# Minibinder mutations against a bacterial hydrogenase maturation protease

The target was a bacterial hydrogenase maturation protease.

Target sequence: MGLVVKIEDLLHQKTCIVGMGNYLKRDDAAGLFVVEGLKKRGVPGGVILMNVEDVPENYAYQIAELDCDNVLIVDAVQSGGEVGSVLFGRLCEMEEIAGDYSTHKLSLALTGKILEKYHKKVWLLGIEVRDTGFGAGLSNEVNQSVRLICDLIVDYITEDQKEPVYEH

Starting binder sequence: SDDEDDADAKALGLSPEDRREYKRLKKDIMRRVIDIDPEELMDPDWIELNASIAAKMANRGITLEGLRQLVAALKAFAAR

Here is the predicted structure of the unmutated complex.
Amino acid sequence: MGLVVKIEDLLHQKTCIVGMGNYLKRDDAAGLFVVEGLKKRGVPGGVILMNVEDVPENYAYQIAELDCDNVLIVDAVQSGGEVGSVLFGRLCEMEEIAGDYSTHKLSLALTGKILEKYHKKVWLLGIEVRDTGFGAGLSNEVNQSVRLICDLIVDYITEDQKEPVYEH
Amino acid sequence: SDDEDDADAKALGLSPEDRREYKRLKKDIMRRVIDIDPEELMDPDWIELNASIAAKMANRGITLEGLRQLVAALKAFAAR
Repeated sequence: MGLVVKIEDLLHQKTCIVGMGNYLKRDDAAGLFVVEGLKKRGVPGGVILMNVEDVPENYAYQIAELDCDNVLIVDAVQSGGEVGSVLFGRLCEMEEIAGDYSTHKLSLALTGKILEKYHKKVWLLGIEVRDTGFGAGLSNEVNQSVRLICDLIVDYITEDQKEPVYEH
Repeated sequence: SDDEDDADAKALGLSPEDRREYKRLKKDIMRRVIDIDPEELMDPDWIELNASIAAKMANRGITLEGLRQLVAALKAFAAR
């Protein structure tokens, strides 16, 4: 039984948040919209934001060279859950527990192996999707989850950065 | 974003104080879902609860009491 790490704890460490998906495949763009939403809100320094679209493996060595200990991949998943459902965990554990959890499983597995070889801890924030047909824009359920995820992440980062000054 | 959530809360006739609680509850629900232990992800009870949360959160007309019930259900699951 592995030690549970919460996303808040992750965000208080050096973290790169990587969005993936395809802007022309409806809900498949969910991860891209999370990163874009974070960019629009303005994230204080210390968190690196990247969109790698549907080719995260092309960025694996670039990410491995970044000054971060943790890589949070945000991606659309199809794990049998209801559209808009959200899950979080260590990528390697997800591969052991769920078979076809991501619309980009092979690309994630390769990227994860490269990053873990370079001593990065790789985490998945998955958003359950259904509509990945040709077209732009997210379904209502997925859009709601994306907005709440962005708001939550910003709260954790800014709250920590803005805590009261202590005597030193 | 906050603008769309605020519009939903206004459409329900919520006071400014209740609108803040409405938005807070939505974020608390998301936090609790994200914090679930990975080993619970394949538990049938979790799968059913998580699906119910997603469907109800997508309902733009969900009430403040509805959100409180979702938080209570998440707390009950964690306490089992």

All structures and effects on binding described here were computed by structure prediction, and none was measured in a laboratory.

## Step 1: p.Ile36Gln and p.Ala51Leu

With p.Ile36Gln in a binder loop and p.Ala51Leu in helix 3, computed binding went down. One mutation made a hydrophobic side chain polar, and the other added bulk. Neither the starting design nor the variant docked convincingly, so contacts offered no explanation, and the start remained the parent sequence.

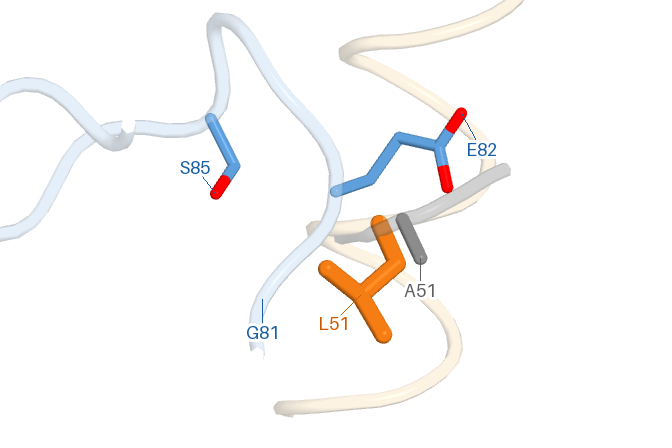
Binder p.Ala51Leu beside target Gly81, Glu82 and Ser85, with the old side chain gray, the new one orange and target residues blue. Throughout, dashed lines are the polar contacts of just the one model drawn; the text follows the consensus of the predictions, so the two can differ.

## Step 2: p.Lys26Pro and p.Pro38Ala

Combining p.Lys26Pro in helix 2 with p.Pro38Ala in a loop underperformed in silico. Proline tends to disrupt a helix, and removing it can loosen a loop. Either might have mattered, but the binder's placement stayed uncertain.

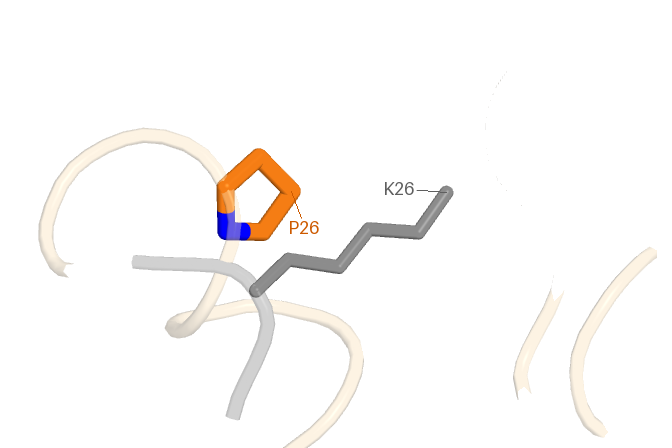
Binder p.Lys26Pro, with the old binder laid onto the new pose and no target residue close enough to draw.

## Step 3: p.Met42Leu

The loop mutation p.Met42Leu made the modelled interface deteriorate. Leucine kept the position hydrophobic while trading a flexible chain for a branched one. No reliable pose emerged to show why that was unfavorable.

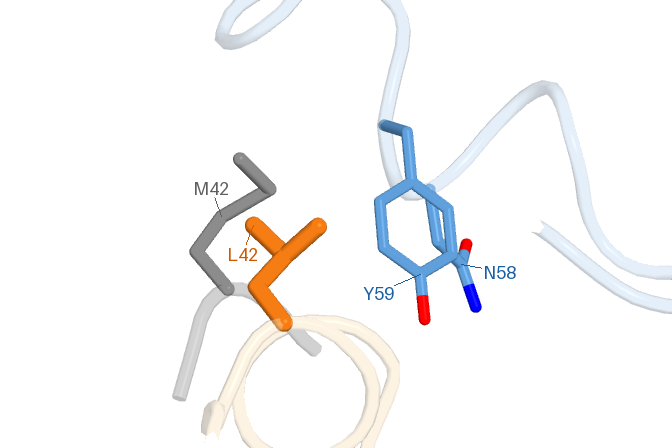
Binder p.Met42Leu near target Asn58 and Tyr59, with the old binder laid onto the new pose.

## Step 4: p.Lys27Arg

After p.Lys27Arg in helix 2, computed binding went down. The positive charge was preserved on a larger, flatter group, but neither residue could be assigned a dependable partner on the target.

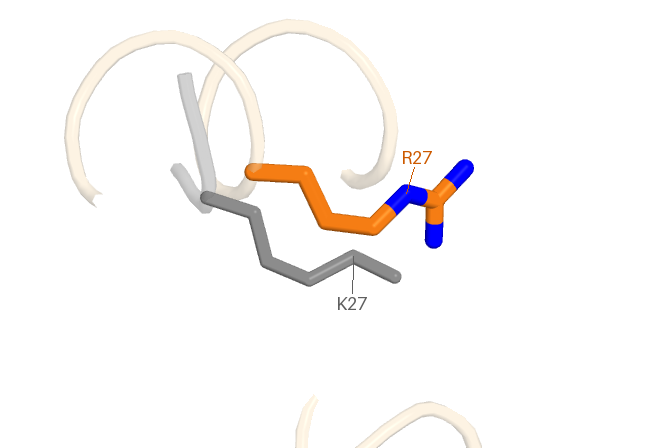
Binder p.Lys27Arg, with the old binder laid onto the new pose and no target residue in drawing range.

## Step 5: p.Arg31Trp

The variant carrying p.Arg31Trp, also in helix 2, underperformed in silico. A large aromatic ring can anchor a binder when it finds a matching pocket, but this exchange of charge for hydrophobic surface left the docking unresolved.

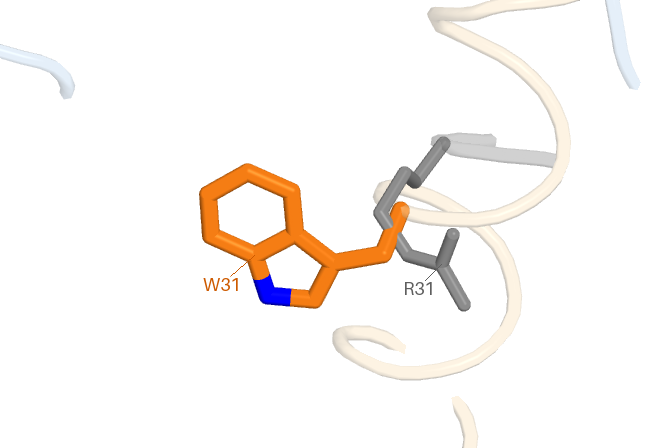
Binder p.Arg31Trp, with the old binder laid onto the new pose and no target residue near enough to show.

## Step 6: p.Ile34Val

With p.Ile34Val in helix 2, the modelled interface deteriorated. Valine is a carbon shorter than isoleucine and offers less surface for packing. That was only a possible cause, since neither pose could be trusted.

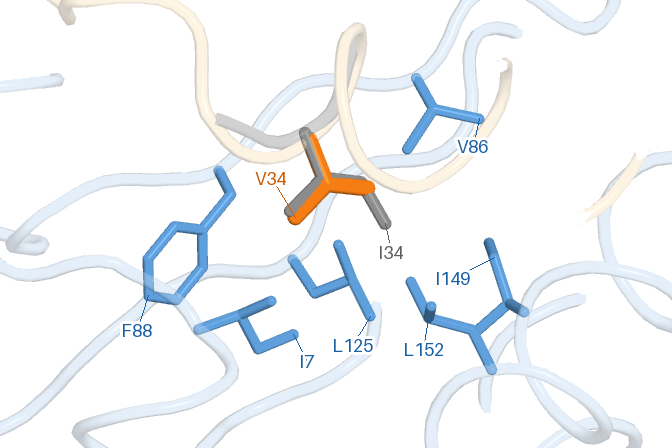
Binder p.Ile34Val among target Ile7, Val86, Phe88, Leu125, Ile149 and Leu152.

## Step 7: p.Asp2Gln

Near the binder's N-terminus, p.Asp2Gln brought computed binding down. It removed a negative charge from a strongly acidic stretch. The complex remained too uncertain to explain the result.

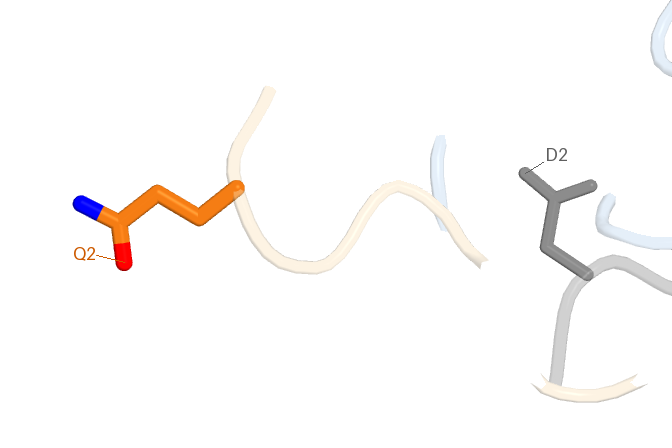
Binder p.Asp2Gln, with the old binder laid onto the new pose and no target residue close enough to draw.

## Step 8: p.Ile34Thr

The helix 2 mutation p.Ile34Thr underperformed in silico. Threonine kept the branching of isoleucine but was smaller and polar. Together with the valine result, this suggested a need for hydrophobic bulk at binder position 34, although there was still no credible pose.

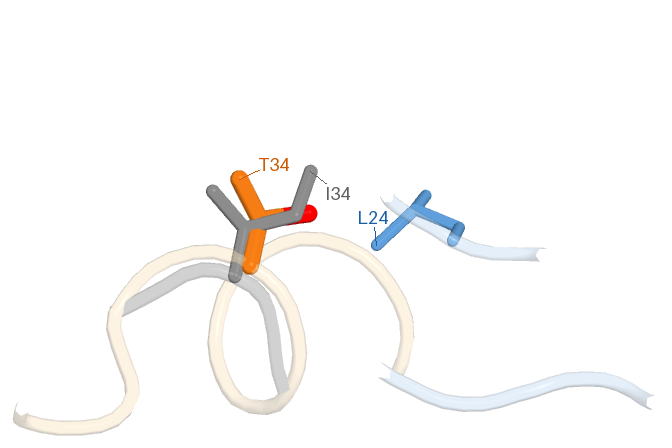
Binder p.Ile34Thr near target Leu24, with the old binder laid onto the new pose.

## Step 9: p.Arg31Thr

When p.Arg31Thr was introduced, computed binding went down. Both a short polar residue and a large aromatic one had now fallen behind arginine, perhaps for lack of its charge or flexible reach. Docking was too uncertain to tell, and the start was still the parent sequence.

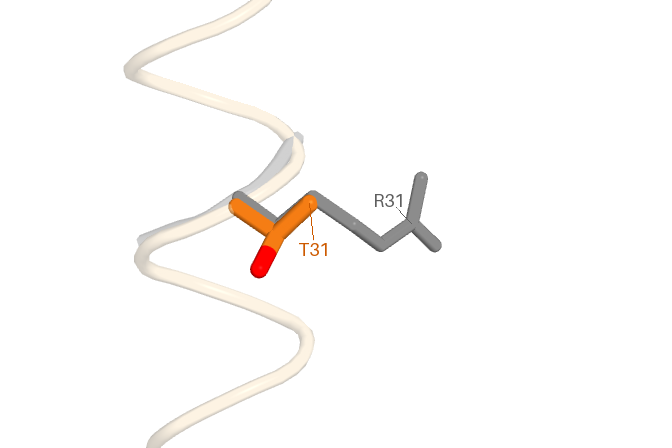
Binder p.Arg31Thr, with the old binder laid onto the new pose and no target residue in drawing range.

## Step 10: p.Met42Arg

With p.Met42Arg in the loop after helix 2, the modelled interface improved. Where methionine had given no reliable pose, arginine hydrogen-bonded to the backbone of target Glu96 and packed against target Ile97.

Arginine combines a long nonpolar stem with a tip that donates hydrogen bonds. Methionine and the leucine tried earlier lack that tip, so the polar contact plausibly helped settle the binder in place. This variant became the parent sequence.

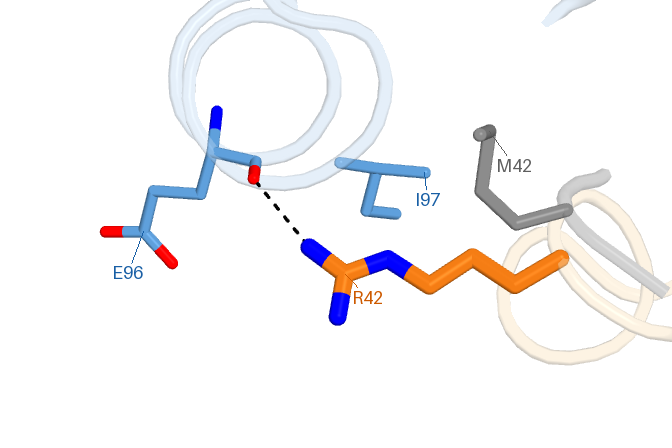
Binder p.Met42Arg beside target Glu96 and Ile97.

## Step 11: p.Glu4Leu and p.Lys27Gly

Pairing p.Glu4Leu in helix 1 with p.Lys27Gly in helix 2 sent computed binding sharply down. In the parent sequence, binder Glu4 had no persistent target contact, while binder Lys27 formed a salt bridge with target Asp155. The variant no longer docked reliably.

Glycine could not form that bridge and may also have weakened the helix. This made it the likelier cause, but a contribution from the leucine could not be excluded.

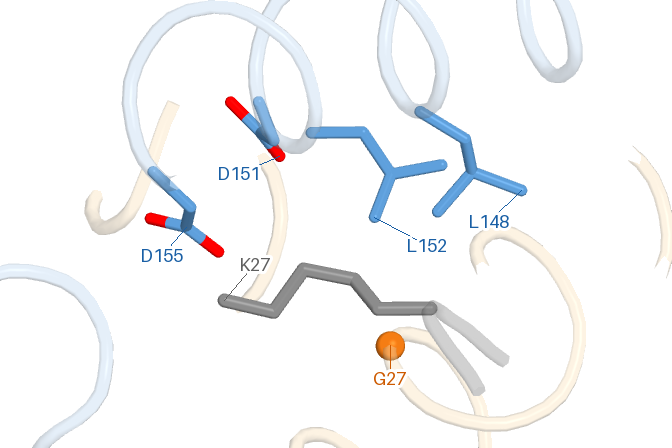
Binder p.Lys27Gly near target Leu148, Asp151, Leu152 and Asp155, with the variant laid onto the earlier design's pose.

## Step 12: p.Glu4Gln and p.Ile34Met

Together, p.Glu4Gln and p.Ile34Met left computed binding essentially unchanged. Binder Gln4 packed against target Arg147, where glutamate had made no lasting contact. Binder Ile34 had sat among target Ile7, Val86, Phe88 and Leu125, and methionine exchanged the Phe88 contact for target Leu152.

Elsewhere, binder Asn50 gained a hydrogen bond to the backbone of target Val86, and binder Ala51 and Ala54 packed on target Glu82 and Gly84, respectively. The added contacts brought no net benefit. Methionine seemed to supply the hydrophobic bulk that valine and threonine lacked, though the paired mutations could have offset each other. The parent sequence was kept.

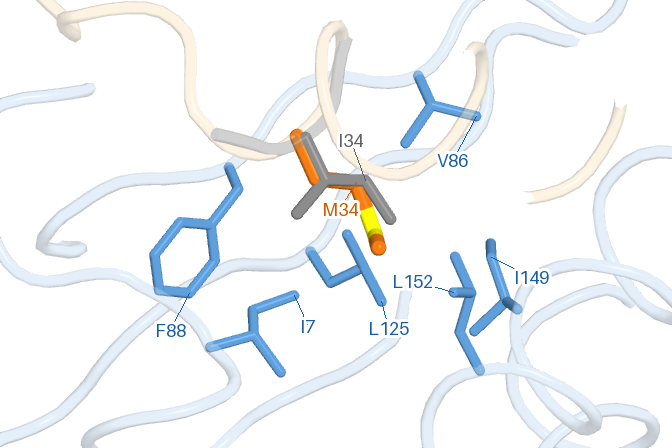
Binder p.Ile34Met among target Ile7, Val86, Phe88, Leu125, Ile149 and Leu152.

## Step 13: p.Ser1Asp and p.Ala51Gly

The combination of p.Ser1Asp at the N-terminus and p.Ala51Gly in helix 3 outperformed the parent sequence in silico by a wide margin. Binder residue 1 had no consistent target contact before or after. Binder Ala51 had grazed target Glu82, and glycine lightly touched both Glu82 and Ser85.

More changed elsewhere. Binder Asp5 gained a salt bridge with target Arg147, binder Lys27 packed on target Asp151, and binder Asn50 packed on target Ser85. Binder Ala54 lost its packing against target Glu82 and Ser85.

Removing a methyl group may have let helix 3 settle differently against the target strand, while the extra acid may have favored placing the binder's N-terminal region near target Arg147. Neither mutation was tested alone, and both were carried forward in the new parent sequence.

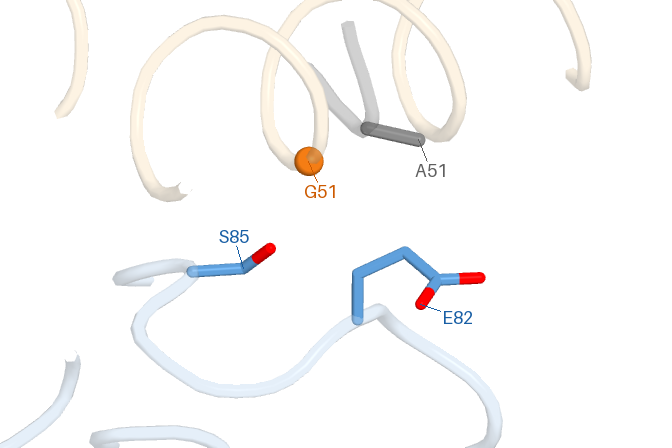
Binder p.Ala51Gly beside target Glu82 and Ser85.

## Step 14: p.Ile29Val and p.Gly51Asn

Under p.Ile29Val in helix 2 and p.Gly51Asn in helix 3, the modelled interface deteriorated. Binder position 29 made no sustained target contact with either side chain. Asparagine replaced glycine's light touch with packing on target Gly81 and Glu82 and a hydrogen bond to the Glu82 backbone.

Binder Ala54 shifted from target Gly84 to Ser85, binder Asn50 lost its packing on target Ser85, and the bridge from binder Asp5 to target Arg147 disappeared. The larger residue may have bought local contacts at the cost of the overall fit, though the valine could also have altered the binder's internal packing.

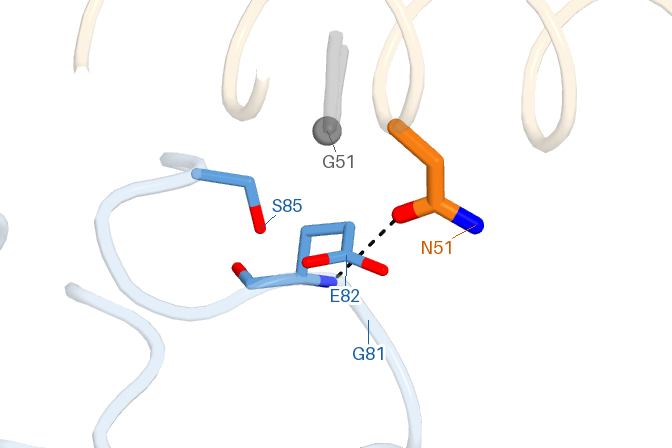
Binder p.Gly51Asn beside target Gly81, Glu82 and Ser85.

## Step 15: p.Asp37Ala

The single loop mutation p.Asp37Ala drove computed binding far down. Binder Asp37 had only brushed target Val4, and alanine made no stable contact. So small a loss did not explain so large an effect. Aspartate often shapes loops by hydrogen-bonding to nearby backbone, so a structural role, or one for its charge, was plausible.

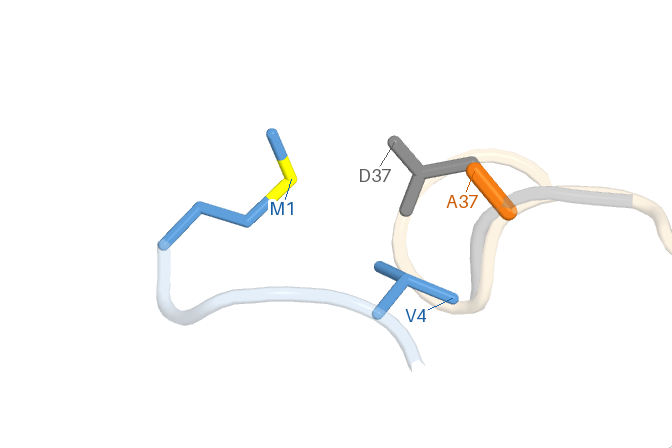
Binder p.Asp37Ala near target Met1 and Val4.

## Step 16: p.Val33Thr and p.Gly51Asn

A variant with p.Val33Thr in helix 2 and p.Gly51Asn underperformed in silico. Threonine preserved valine's packing on target Val86 but brought a hydroxyl to a hydrophobic contact. Asparagine again packed on target Gly81 and Glu82 and hydrogen-bonded to the latter's backbone.

Binder Lys26 gained a hydrogen bond to target Gln144, binder Ala54 packed on target Ser85, and binder Asp5 no longer lay near the like-charged target Asp151. However, binder Glu4 and Asp5 both lost their salt bridges to target Arg147. Both Asn51 variants had thus lost charge pairing there, which cast suspicion on asparagine without isolating it.

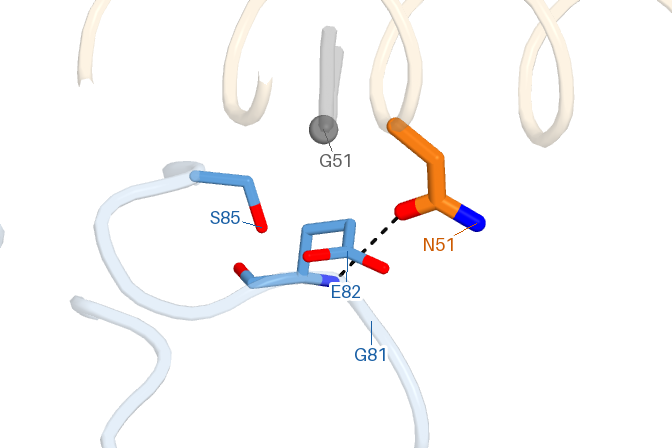
Binder p.Gly51Asn beside target Gly81, Glu82 and Ser85.

## Step 17: p.Gly66Glu

In helix 4, p.Gly66Glu left the modelled interface about as good as before. Neither residue made lasting contact with the target, which probably explained the tolerance for added size and charge. Binder Lys26 lost its packing on target Leu148 without an evident penalty. The mutation was not carried forward.

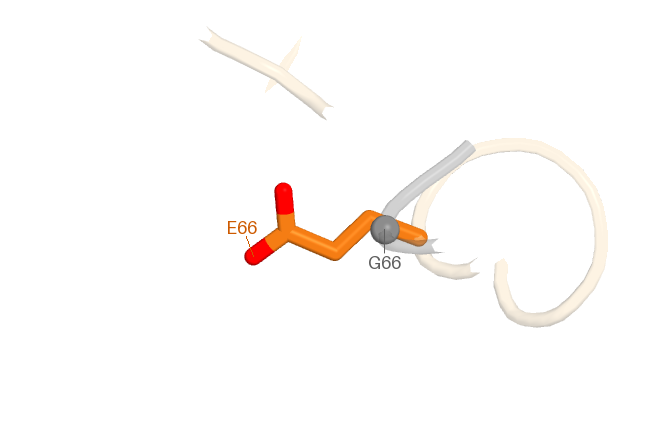
Binder p.Gly66Glu, with no target residue close enough to draw.

## Step 18: p.Asp1Ser and p.Asp37Ser

With p.Asp1Ser and p.Asp37Ser, computed binding went steeply down. Binder Asp1 had lacked a regular target contact and binder Asp37 had only skimmed target Val4, yet the variant had no dependable pose. Since alanine at position 37 had been very costly by itself, serine may likewise have failed to replace the carboxylate. Reverting position 1 could also have contributed.

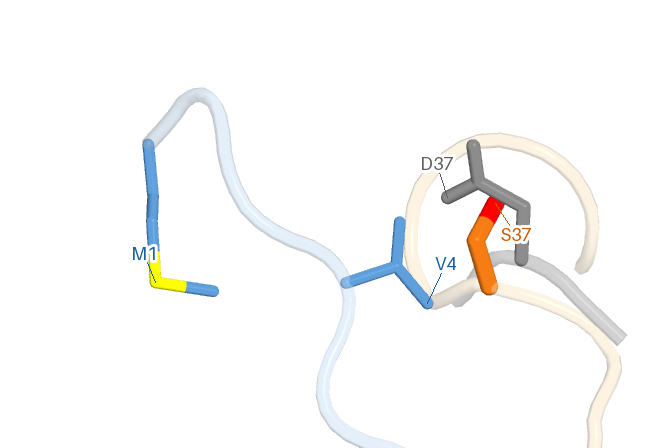
Binder p.Asp37Ser near target Met1 and Val4.

## The final design

The best design was the parent sequence established in step 13, carrying p.Ser1Asp, p.Met42Arg and p.Ala51Gly. It greatly outperformed the start in silico and had a confidently predicted interface.

Final binder sequence: DDDEDDADAKALGLSPEDRREYKRLKKDIMRRVIDIDPEELRDPDWIELNGSIAAKMANRGITLEGLRQLVAALKAFAAR

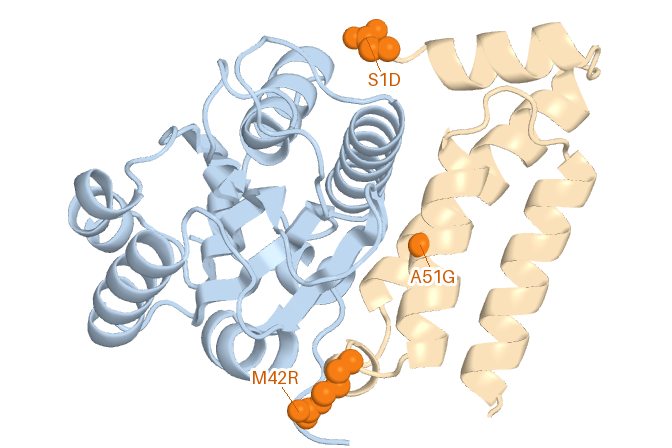
The whole final complex, with the target pale blue, the binder pale orange and side chains that differ from the start as orange spheres.

## What the predictions favored for this target

The predictions favored a hydrophobic center presented by helix 2. Binder Met30 packed on target Val86, Ser145, Leu148 and Ile149, binder Val33 on target Val86, and binder Ile34 on target Ile7, Val86, Phe88 and Leu125. Position 34 appeared to need a sizeable nonpolar residue, although valine and threonine were tried only before docking was reliable. The long side chain of binder Arg31 lay against target Leu152 and Tyr156.

Complementary charges bordered this center, with binder Glu4 and Asp5 paired to target Arg147 and binder Lys27 to target Asp155. Variants that lost these bridges fared worse in the models.

In the following loop, hydrophobic binder Leu41 packed on target Leu87, Met94 and Ile97. Arginine was favored at binder position 42, though its contacts were no longer prominent in the final model. Aspartate was strongly favored at binder position 37 despite making little contact.

Along helix 3, the models favored small residues and backbone hydrogen bonds. Binder Asn50 bonded to the backbone of target Val86, binder Ala54 packed on target Gly84, and the backbone of binder Ala58 bonded to target Asn140. Glycine at binder position 51 accompanied the best result, whereas leucine and asparagine appeared only in poorer variants, always alongside another mutation.

The predictions argued against shrinking the hydrophobic center, putting proline or glycine into helix 2, replacing binder Asp37, or crowding binder position 51 for local contacts at the expense of the salt bridges to target Arg147.